# An antibody Fv against a bacterial acyl carrier protein

A phenylalanine at the start of a short helix is the landmark of this site on a bacterial acyl carrier protein. Beside it lie a longer helix, with both nonpolar and acidic side chains, and a connecting loop.

Target: MMEGQEMREKLLETAKQILKVNSIDLYKNRHDISEWDSLAHIQLVASIEEEFNLSIPFEEVANINCLADFLKYLEE

Starting Fv: VH: EVQLVESGGGLVQPGGSLRLSCATSGFKIGKFNMSWVRQPPGKALEWLGFIGGESEGGTTEYSASVKGRFSISRDNSQSILYLQMNTLRAEDSATYYCARARVLLNALAYWGQGTSVTVSS VL: DIVMTQSPSSLAVSAGEKVTMSCKSSQSLFNEIFGVDLLAWYQQKPGQSPKLLIYWASFRGSGVPDRFTGSGSGTDFTLTINGVQAEDLAVYYCKQSLNGITFGGGTKLELK

Structure prediction before any mutation:
């Protein structure tokens, strides 16, 4: 209940703050978002880790290509 | 909220042993890198070592100053981090902090309040 | 081993003034994987545990006021407090995390 819609809303808000954009689509590829450069990518992953008390393995960080890719970590 | 609370400090004689505890809450301790840092009265911070998260195999690493005398372990079911200190010396007298790393930021972002250890005869 | 040298060891300023303190490392702290310098600054107020101020040399930690600015690269780093406030009375430590973890000796900030 709290995890579904609230989780997605929290994810979107965090991404908007880090990327400094007014809107963002969960499924849009990061390479199509110019604000989502490599440094912003690491900042975004680190912010999601803090927000949701997660630890994402470093070798998996590069495989996150859209916001929806975070959802599998949020379900654990 | 993330909380870390150290305990187990006290007075101990040189050559003695002491085990410090860091009780944690608000996160799964086994998933994170955890460090111990100490600070002698009036002196600088000194990193002592860490224990890695389970995805890194739970490996430990120590500073040269304590390697071989101190060991770091944890109990994931109780959410407690430990520092075992053996062969204590006067220069080990300090406030001991536990800290949780934010690994991607290369920073120790969450700290406990510290527990005091005094090594004297 | 990476040696971290902070200067000055202490300084005193009036509230509202600009404060600058230095941290130098014995070797470059730049990490090509992260694309940043692995240098952090910590604030420790009297009787308190350290608090993260700056990571990656120039990025403010959560809740850190804009008056705190980290700068520098490679081996030379600076923490600047623009408009010092009474609550900034503390010891400031830099820390490298490129190879192990090493703290500097600290800079004690006092208010006149």
């Amino acid at each position: 209940m709290m995890e579904g819609q609230e989780m997605r809303e929290k994810l979107l808000e965090t991404a908007k703050q880090i990327l400094k954009v007014n809107s963002i689509d969960l499924y849009k590829n990061r390479h199509d978002i110019s604000e989502w450069d490599s440094l912003a990518h690491i900042q975004l992953v680190a912010s999601i880790e803090e927000e949701f008390n997660l630890s994402i393995p470093f070798e998996e960080v590069a495989n996150i290509n859209c916001l929806a890719d975070f959802l599998k970590y949020l379900e654990e | 909220e993330v909380q870390l609370v150290e305990s187990g400090g006290g007075l101990v004689q040189p050559g003695g042993s002491l085990r410090l505890s860091c009780a944690t809450s608000g996160f799964k301790i086994g998933k994170f890198n955890m460090s111990w840092v100490r600070q002698p009265p009036g002196k600088a911070l000194e990193w002592l070592g860490f224990i890695g998260g389970e995805s890194e195999g739970g490996t430990t690493e120590y500073s040269a100053s304590v390697k071989g005398r101190f060991s770091i372990s944890r109990d994931n079911s109780q959410s407690i981090l430990y520092l075992q200190m053996n062969t204590l010396r006067a220069e080990d007298s300090a406030t001991y902090y536990c800290a949780r790393a934010r690994v991607l930021l290369n920073a120790l972002a969450y700290w406990g309040q510290g527990t005091s250890v005094t090594v004297s005869s | 081993d990476i040696v971290m040298t902070q200067s000055p060891s202490s300084l005193a300023v009036s509230a509202g003034e600009k404060v600058t303190m230095s941290c130098k490392s014995s070797q470059s702290l730049f990490n090509e994987i992260f694309g940043v310098d692995l240098l952090a600054w910590y604030q420790q107020k009297p009787g308190q545990s350290p608090k993260l101020l700056i990571y990656w040399a120039s990025f403010r930690g959560s809740g850190v006021p804009d008056r705190f600015t980290g700068s520098g690269s490679g081996t030379d780093f600076t923490l600047t407090i623009n408009g010092v406030q009474a609550e900034d009375l503390a010891v400031y430590y830099c820390k490298q995390s490129l190879n192990g973890i090493t703290f500097g000796g600290g800079t004690k900030l006092e208010l006149k």

Every structure and effect described here was predicted by computer, and no binding was measured. Binder residues carry H: or L: for the heavy or light chain, and target residues have no prefix. Numbering is sequential along each chain. Each variant was compared with the baseline, the best design up to that point.

## The helical face and the adjoining loop

The first substitution was H:L104A, in CDR-H3, where the leucine lay against Val45, Ala46, Glu49, Phe58 and Val61. When it was introduced, predicted binding weakened. Alanine kept Ala46 and made a backbone hydrogen bond to Glu49, but lost the other side-chain contacts. Neighbouring binder residues took up Phe58 and Val61, apparently without compensating in this setting.

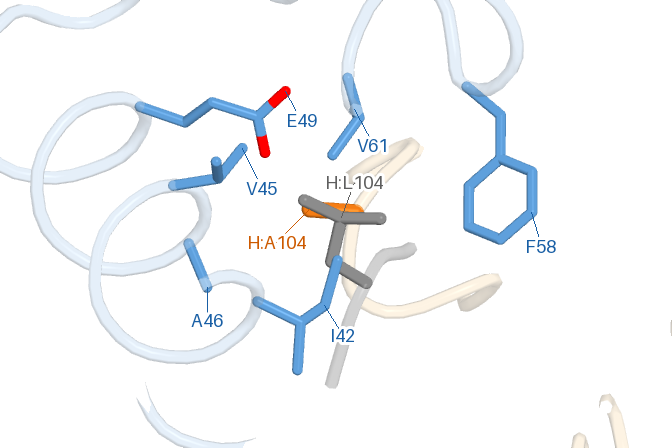
H:L104A near Val45, Ala46, Glu49 and Phe58, with the old side chain gray, the new one orange and target residues blue. Dashes in these pictures mark polar contacts in a single prediction; some don't hold up in repeat predictions, and the text doesn't count them.

L:N31Y replaced a CDR-L1 asparagine that had no lasting contact with the target. For modelled binding, it was essentially inconsequential. The tyrosine found no steady partner either, which probably explains the indifference.

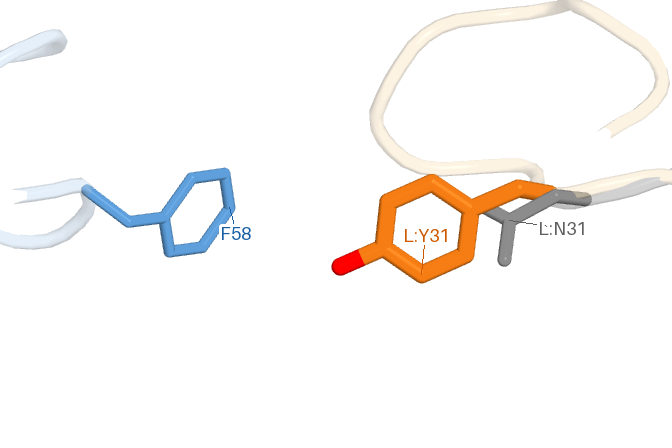
L:N31Y with the target's Phe58.

H:F32I+H:L104S changed the CDR-H1 phenylalanine resting on Leu54 and Ser55, together with the leucine on the helical face. Following these substitutions, predicted binding was reduced, and the Fv could not be placed reliably. A polar serine may suit that largely nonpolar patch poorly, although the isoleucine could also have contributed.

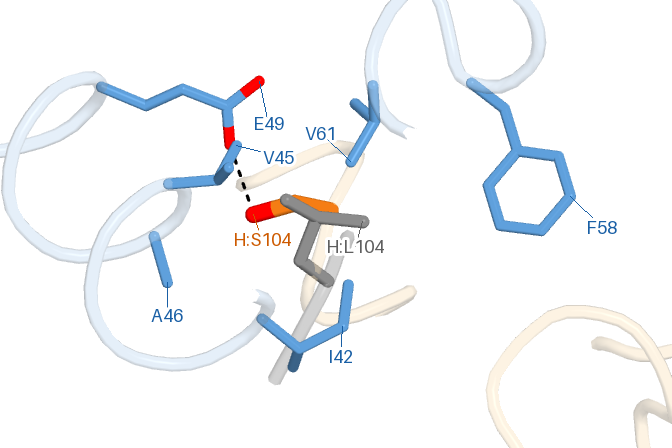
H:L104S beside Val45, Ala46, Phe58 and Val61.

In H:F27I+H:K31E+L:V36T, the original H:Phe27 grazed Asn53, H:Lys31 had a backbone hydrogen bond to Ser55, and L:Val36 brushed Leu39. The computed verdict was destabilizing. No trustworthy pose emerged, so the cause was uncertain, but a glutamate near the acidic C terminus may have been repelled.

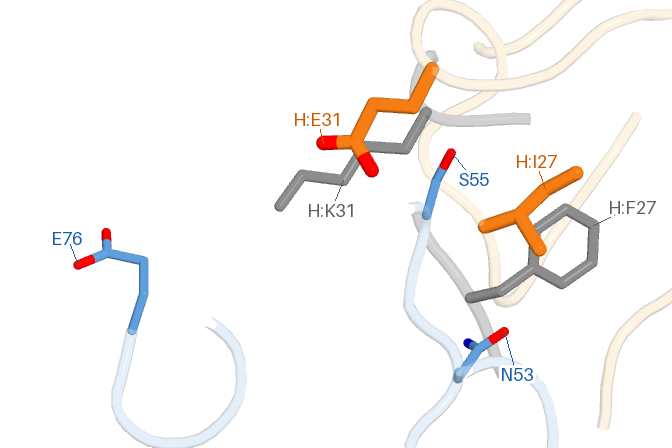
H:K31E and H:F27I with Asn53, Ser55 and Glu76.

## Around Leu39, Gln43 and Ala46

L:F59T removed a CDR-L2 ring that leaned on Gln43. The model suggested lower affinity than before and left the docking uncertain. Threonine may have been too short and polar to cover this edge of the helix.

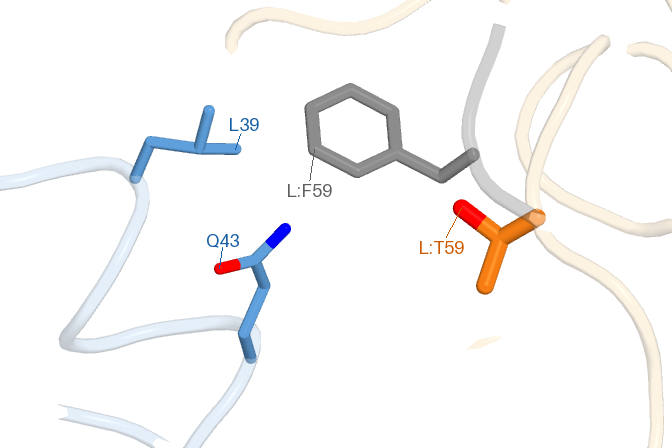
L:F59T beside Leu39 and Gln43.

H:F27L+H:L105W altered the phenylalanine near Asn53 and a CDR-H3 leucine seated on Ala46. With this pair, predicted binding weakened sharply, and no dependable pose remained. An alanine lets a partner come close to its helix, so tryptophan plausibly crowded the spot, though it was not tested alone.

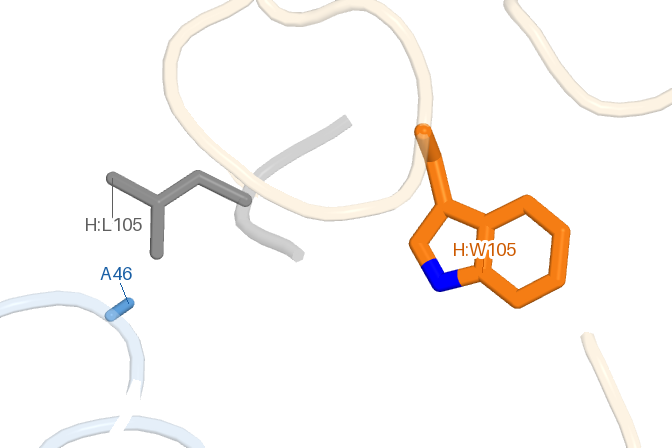
H:L105W near Ala46, with the variant laid onto the earlier design's pose.

L:Y55F+L:S62Q involved a framework tyrosine just touching Gln43 and a CDR-L2 serine with no regular target contact. For computed binding, the pair was harmful. The placement of the Fv became doubtful, and such marginal starting contacts did not explain why.

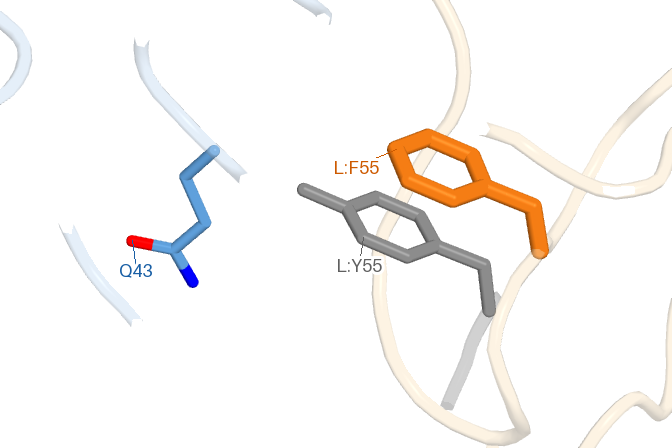
L:Y55F beside Gln43.

H:G26D+L:V36L+L:F59L changed a glycine whose backbone hydrogen-bonded to Asn53, the valine skirting Leu39 and the phenylalanine on Gln43. Predicted binding was reduced afterwards. The aspartate kept the backbone bond, both leucines met Leu39, and L:Leu59 also covered Ile42 and Gln43. H:Lys28 and H:Lys31 gained salt bridges to Glu76. However, H:Tyr110 lost its hydrogen bond to Glu50 and L:Trp56 left Gln43, and these losses may have outweighed the additions.

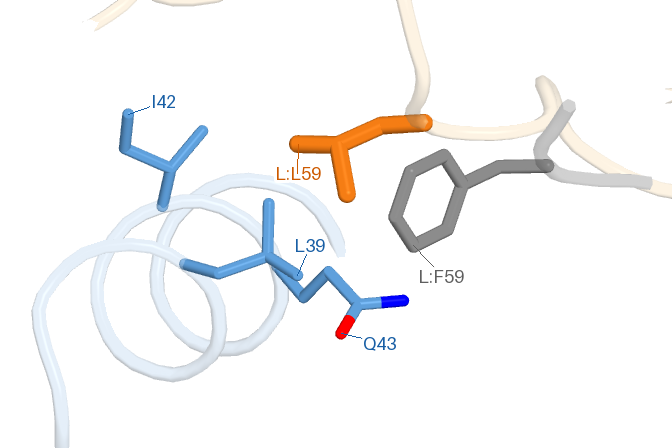
L:F59L with Leu39, Ile42 and Gln43.

## Phe58 and its surroundings

H:F27I+L:I33T+L:F34Y combined a change at the fringe near Asn53 with changes to L:Ile33, on Phe58, and L:Phe34, on Ile42 and Phe58. The predicted verdict was roughly neutral. H:Ile27 still grazed Asn53, the threonine loosened its hold on Phe58, and the tyrosine preserved the old ring's contacts. Keeping an aromatic ring probably sustained the packing, while a new salt bridge from H:Lys31 to Glu76 may have offset any loss.

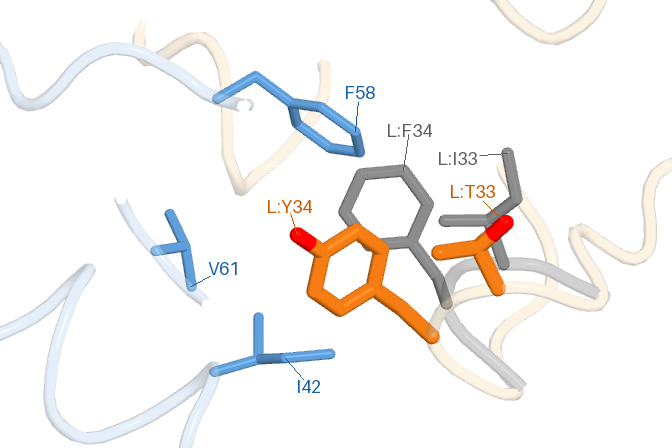
L:F34Y and L:I33T with Ile42, Phe58 and Val61.

H:F32L+H:L104A+L:N31Y revisited the phenylalanine on Leu54 and Ser55, the leucine spanning Val45 to Val61, and the unengaged asparagine. The model suggested higher affinity, and this variant became the baseline.

The pose shifted. H:Leu32 now lay on Asn53 and Leu54, L:Tyr31 reached Phe58, and H:Ala104 fitted against Ile42, Val45 and Ala46 with a backbone hydrogen bond to Glu49. H:Gly26 released Asn53, while H:Lys31 settled on Leu54, paired backbone to backbone with Ser55 and hydrogen-bonded to the backbone of Tyr73. Individually, the alanine had been unfavorable and the tyrosine neutral, so their value seemed to depend on the new seating. H:F32L was never tried alone and could not be given sole credit.

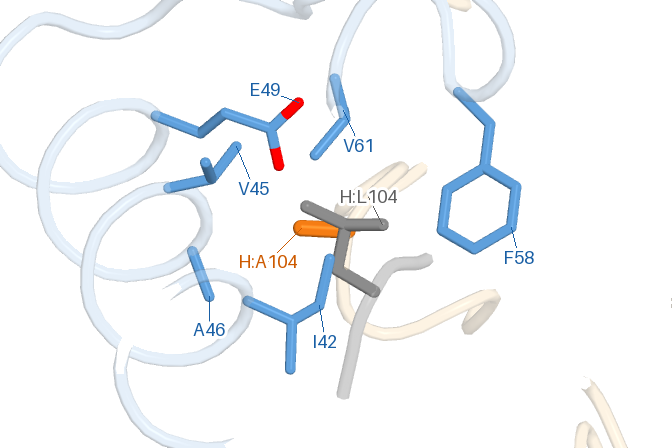
H:L104A with Ile42, Val45, Ala46 and Glu49.

## Glu50 and the C-terminal stretch

In H:N33T+H:R102Y, the asparagine had a backbone hydrogen bond to Ser55. The arginine lay along Glu50, formed a salt bridge with it and hydrogen-bonded to the Ala46 backbone. When the pair entered the new baseline, modelled binding weakened. Threonine retained its bond, but tyrosine merely rested on Glu50, and H:Arg100 also lost its salt bridge there. Leaving that carboxylate without positive partners was the likely cost.

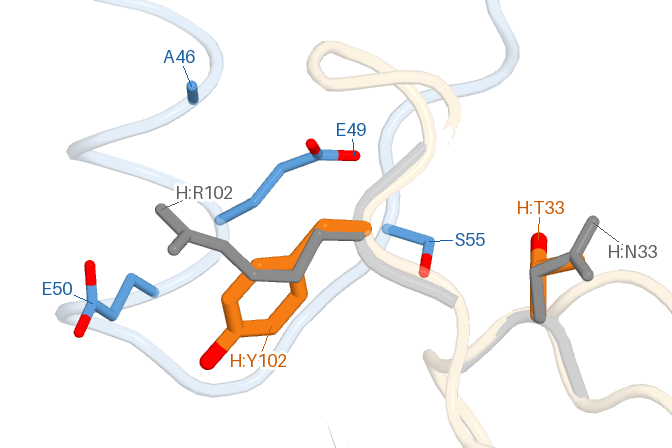
H:R102Y and H:N33T with Ala46, Glu50 and Ser55.

H:K31H+L:L38V replaced the lysine, which touched Leu54 and bonded to the backbones of Ser55, Tyr73, Leu74 and Glu75, and a CDR-L1 leucine on Phe58. For predicted binding, this was very harmful. Histidine kept only the Ser55 pairing, valine fell short of Phe58, and H:Ser55 came away from Tyr73. Both replacements probably lacked the necessary reach.

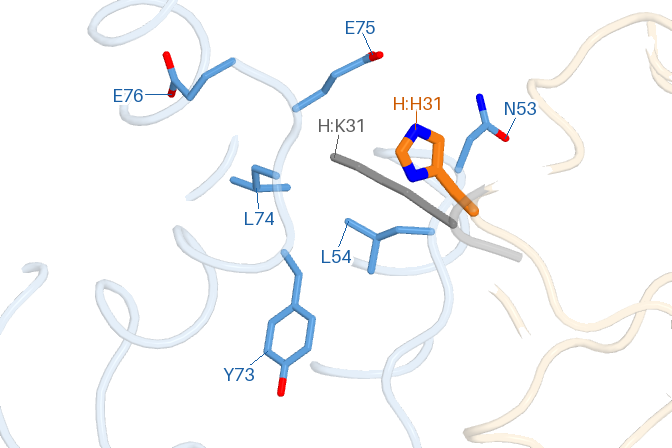
H:K31H near Leu54, Tyr73, Leu74 and Glu75.

H:K31H+L:V36F+L:F59D changed the same lysine, the valine at the margin of Leu39 and the phenylalanine that now rested on Leu39. Following these substitutions, computed binding was reduced. Histidine kept Leu54 and Ser55 and engaged Glu76, but again missed the C-terminal backbone. L:Phe36 reached Ile42 and Phe58, whereas the aspartate touched nothing steadily. Contacts from H:Ala104 to Ile42, H:Leu105 to Ala46 and L:Trp56 to Gln43 disappeared, suggesting a poorer fit along the helix.

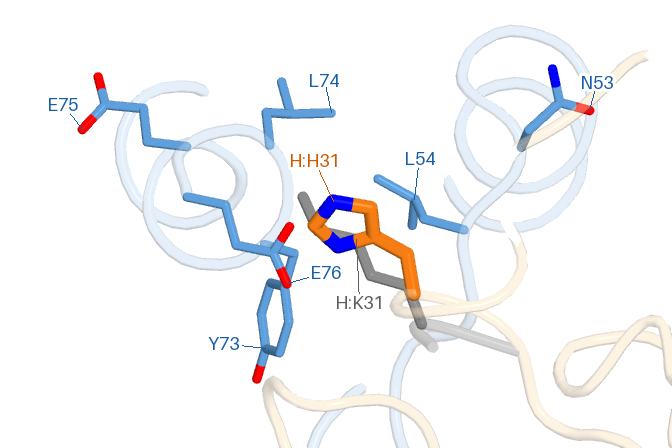
H:K31H with Leu54, Tyr73 and Glu76.

## CDR-H2 and the flanks of the helical face

H:S55I+L:V36I changed a CDR-H2 serine against Tyr73 and the valine brushing Leu39. The computed verdict was stabilizing, and both were carried forward. H:Ile55 stayed on Tyr73, while L:Ile36 lightly touched Leu39 and Ile42. A larger nonpolar surface against the tyrosine ring may have helped, but the two contributions were not separated.

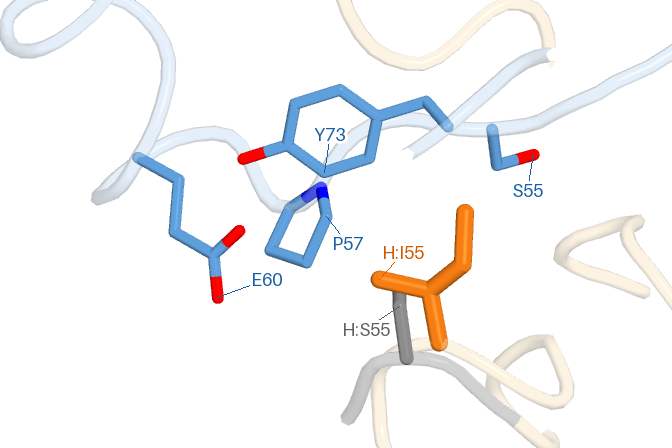
H:S55I near Pro57 and Tyr73.

H:L105Y+H:Y110L+L:L38F altered the leucine on Ala46, the tyrosine that lay against and hydrogen-bonded to Glu50, and the leucine on Phe58. The model suggested much lower affinity. H:Tyr105 kept Ala46 and bonded to Glu50, and L:Phe38 stayed on Phe58, but H:Leu110 lost contact. H:Arg102 gave up its Ala46 bond and its packing on Glu50, and H:Val103 lost a backbone bond to Glu49. The polar network around these glutamates had apparently been disturbed.

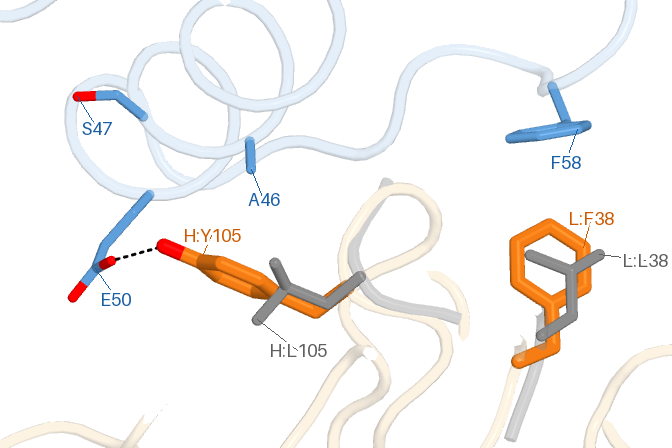
H:L105Y and L:L38F with Ala46, Glu50 and Phe58.

H:G53P replaced a CDR-H2 glycine that had no consistent target contact. When it was introduced, predicted binding improved, and it was kept. Proline only skimmed the target's Ser55, but H:Ile55 gained Lys72 and H:Val103 gained Pro57. It may have stiffened the loop in a useful shape, despite bringing H:Glu56 near the like-charged Glu60.

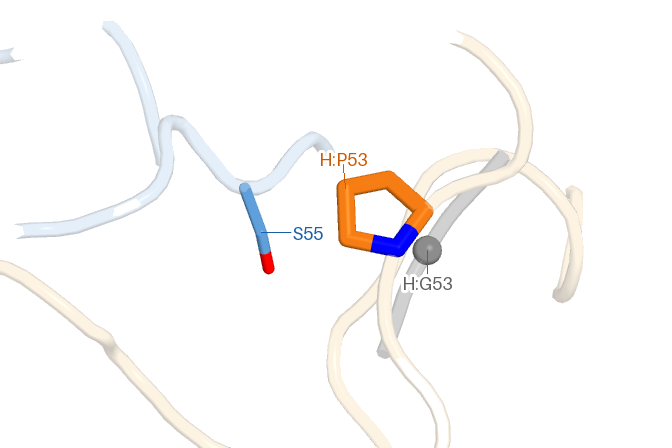
H:G53P with the target's Ser55.

## What the site asks of a binder

The best design carried H:F32L+H:G53P+H:S55I+H:L104A+L:N31Y+L:V36I. Its interface was confidently modelled, and its predicted binding was far better than that of the starting Fv.

Final Fv: VH: EVQLVESGGGLVQPGGSLRLSCATSGFKIGKLNMSWVRQPPGKALEWLGFIGPEIEGGTTEYSASVKGRFSISRDNSQSILYLQMNTLRAEDSATYYCARARVALNALAYWGQGTSVTVSS VL: DIVMTQSPSSLAVSAGEKVTMSCKSSQSLFYEIFGIDLLAWYQQKPGQSPKLLIYWASFRGSGVPDRFTGSGSGTDFTLTINGVQAEDLAVYYCKQSLNGITFGGGTKLELK

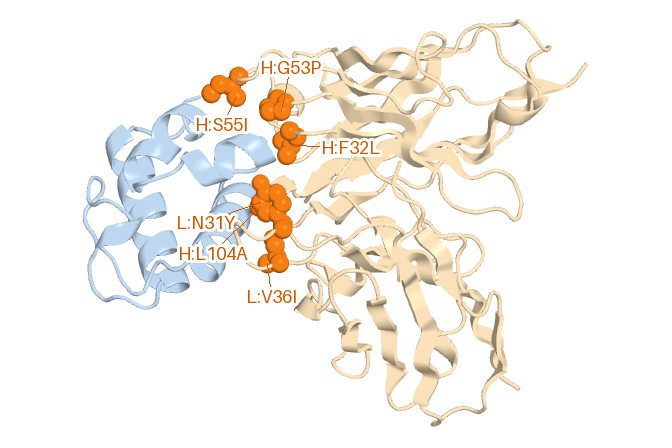
The final complex, with the target pale blue, the binder pale orange and side chains differing from the start as orange spheres.

The predictions favored aromatic and aliphatic cover for Phe58 and Ile42, supplied by L:Tyr31, L:Phe34, L:Leu38 and L:Trp56. Against Val45 and Ala46 they favored H:Ala104 and H:Leu105, the alanine only alongside its companion substitutions. Glu50 was best served by positive charges and hydrogen-bond donors: H:Arg100, H:Arg102 and H:Tyr110. Along the loop and C terminus, the preferred arrangement had H:Leu32 on Leu54, backbone bonds to Ser55, the long H:Lys31 reaching the Tyr73 and Glu75 backbone, and H:Ile55 on Tyr73 near a proline at H:53.

The predictions disfavored threonine at L:59. They also argued against large rings at H:105, replacing H:Lys31, H:Arg102 or H:Tyr110, and shortening L:Leu38, although that evidence came only from combined substitutions.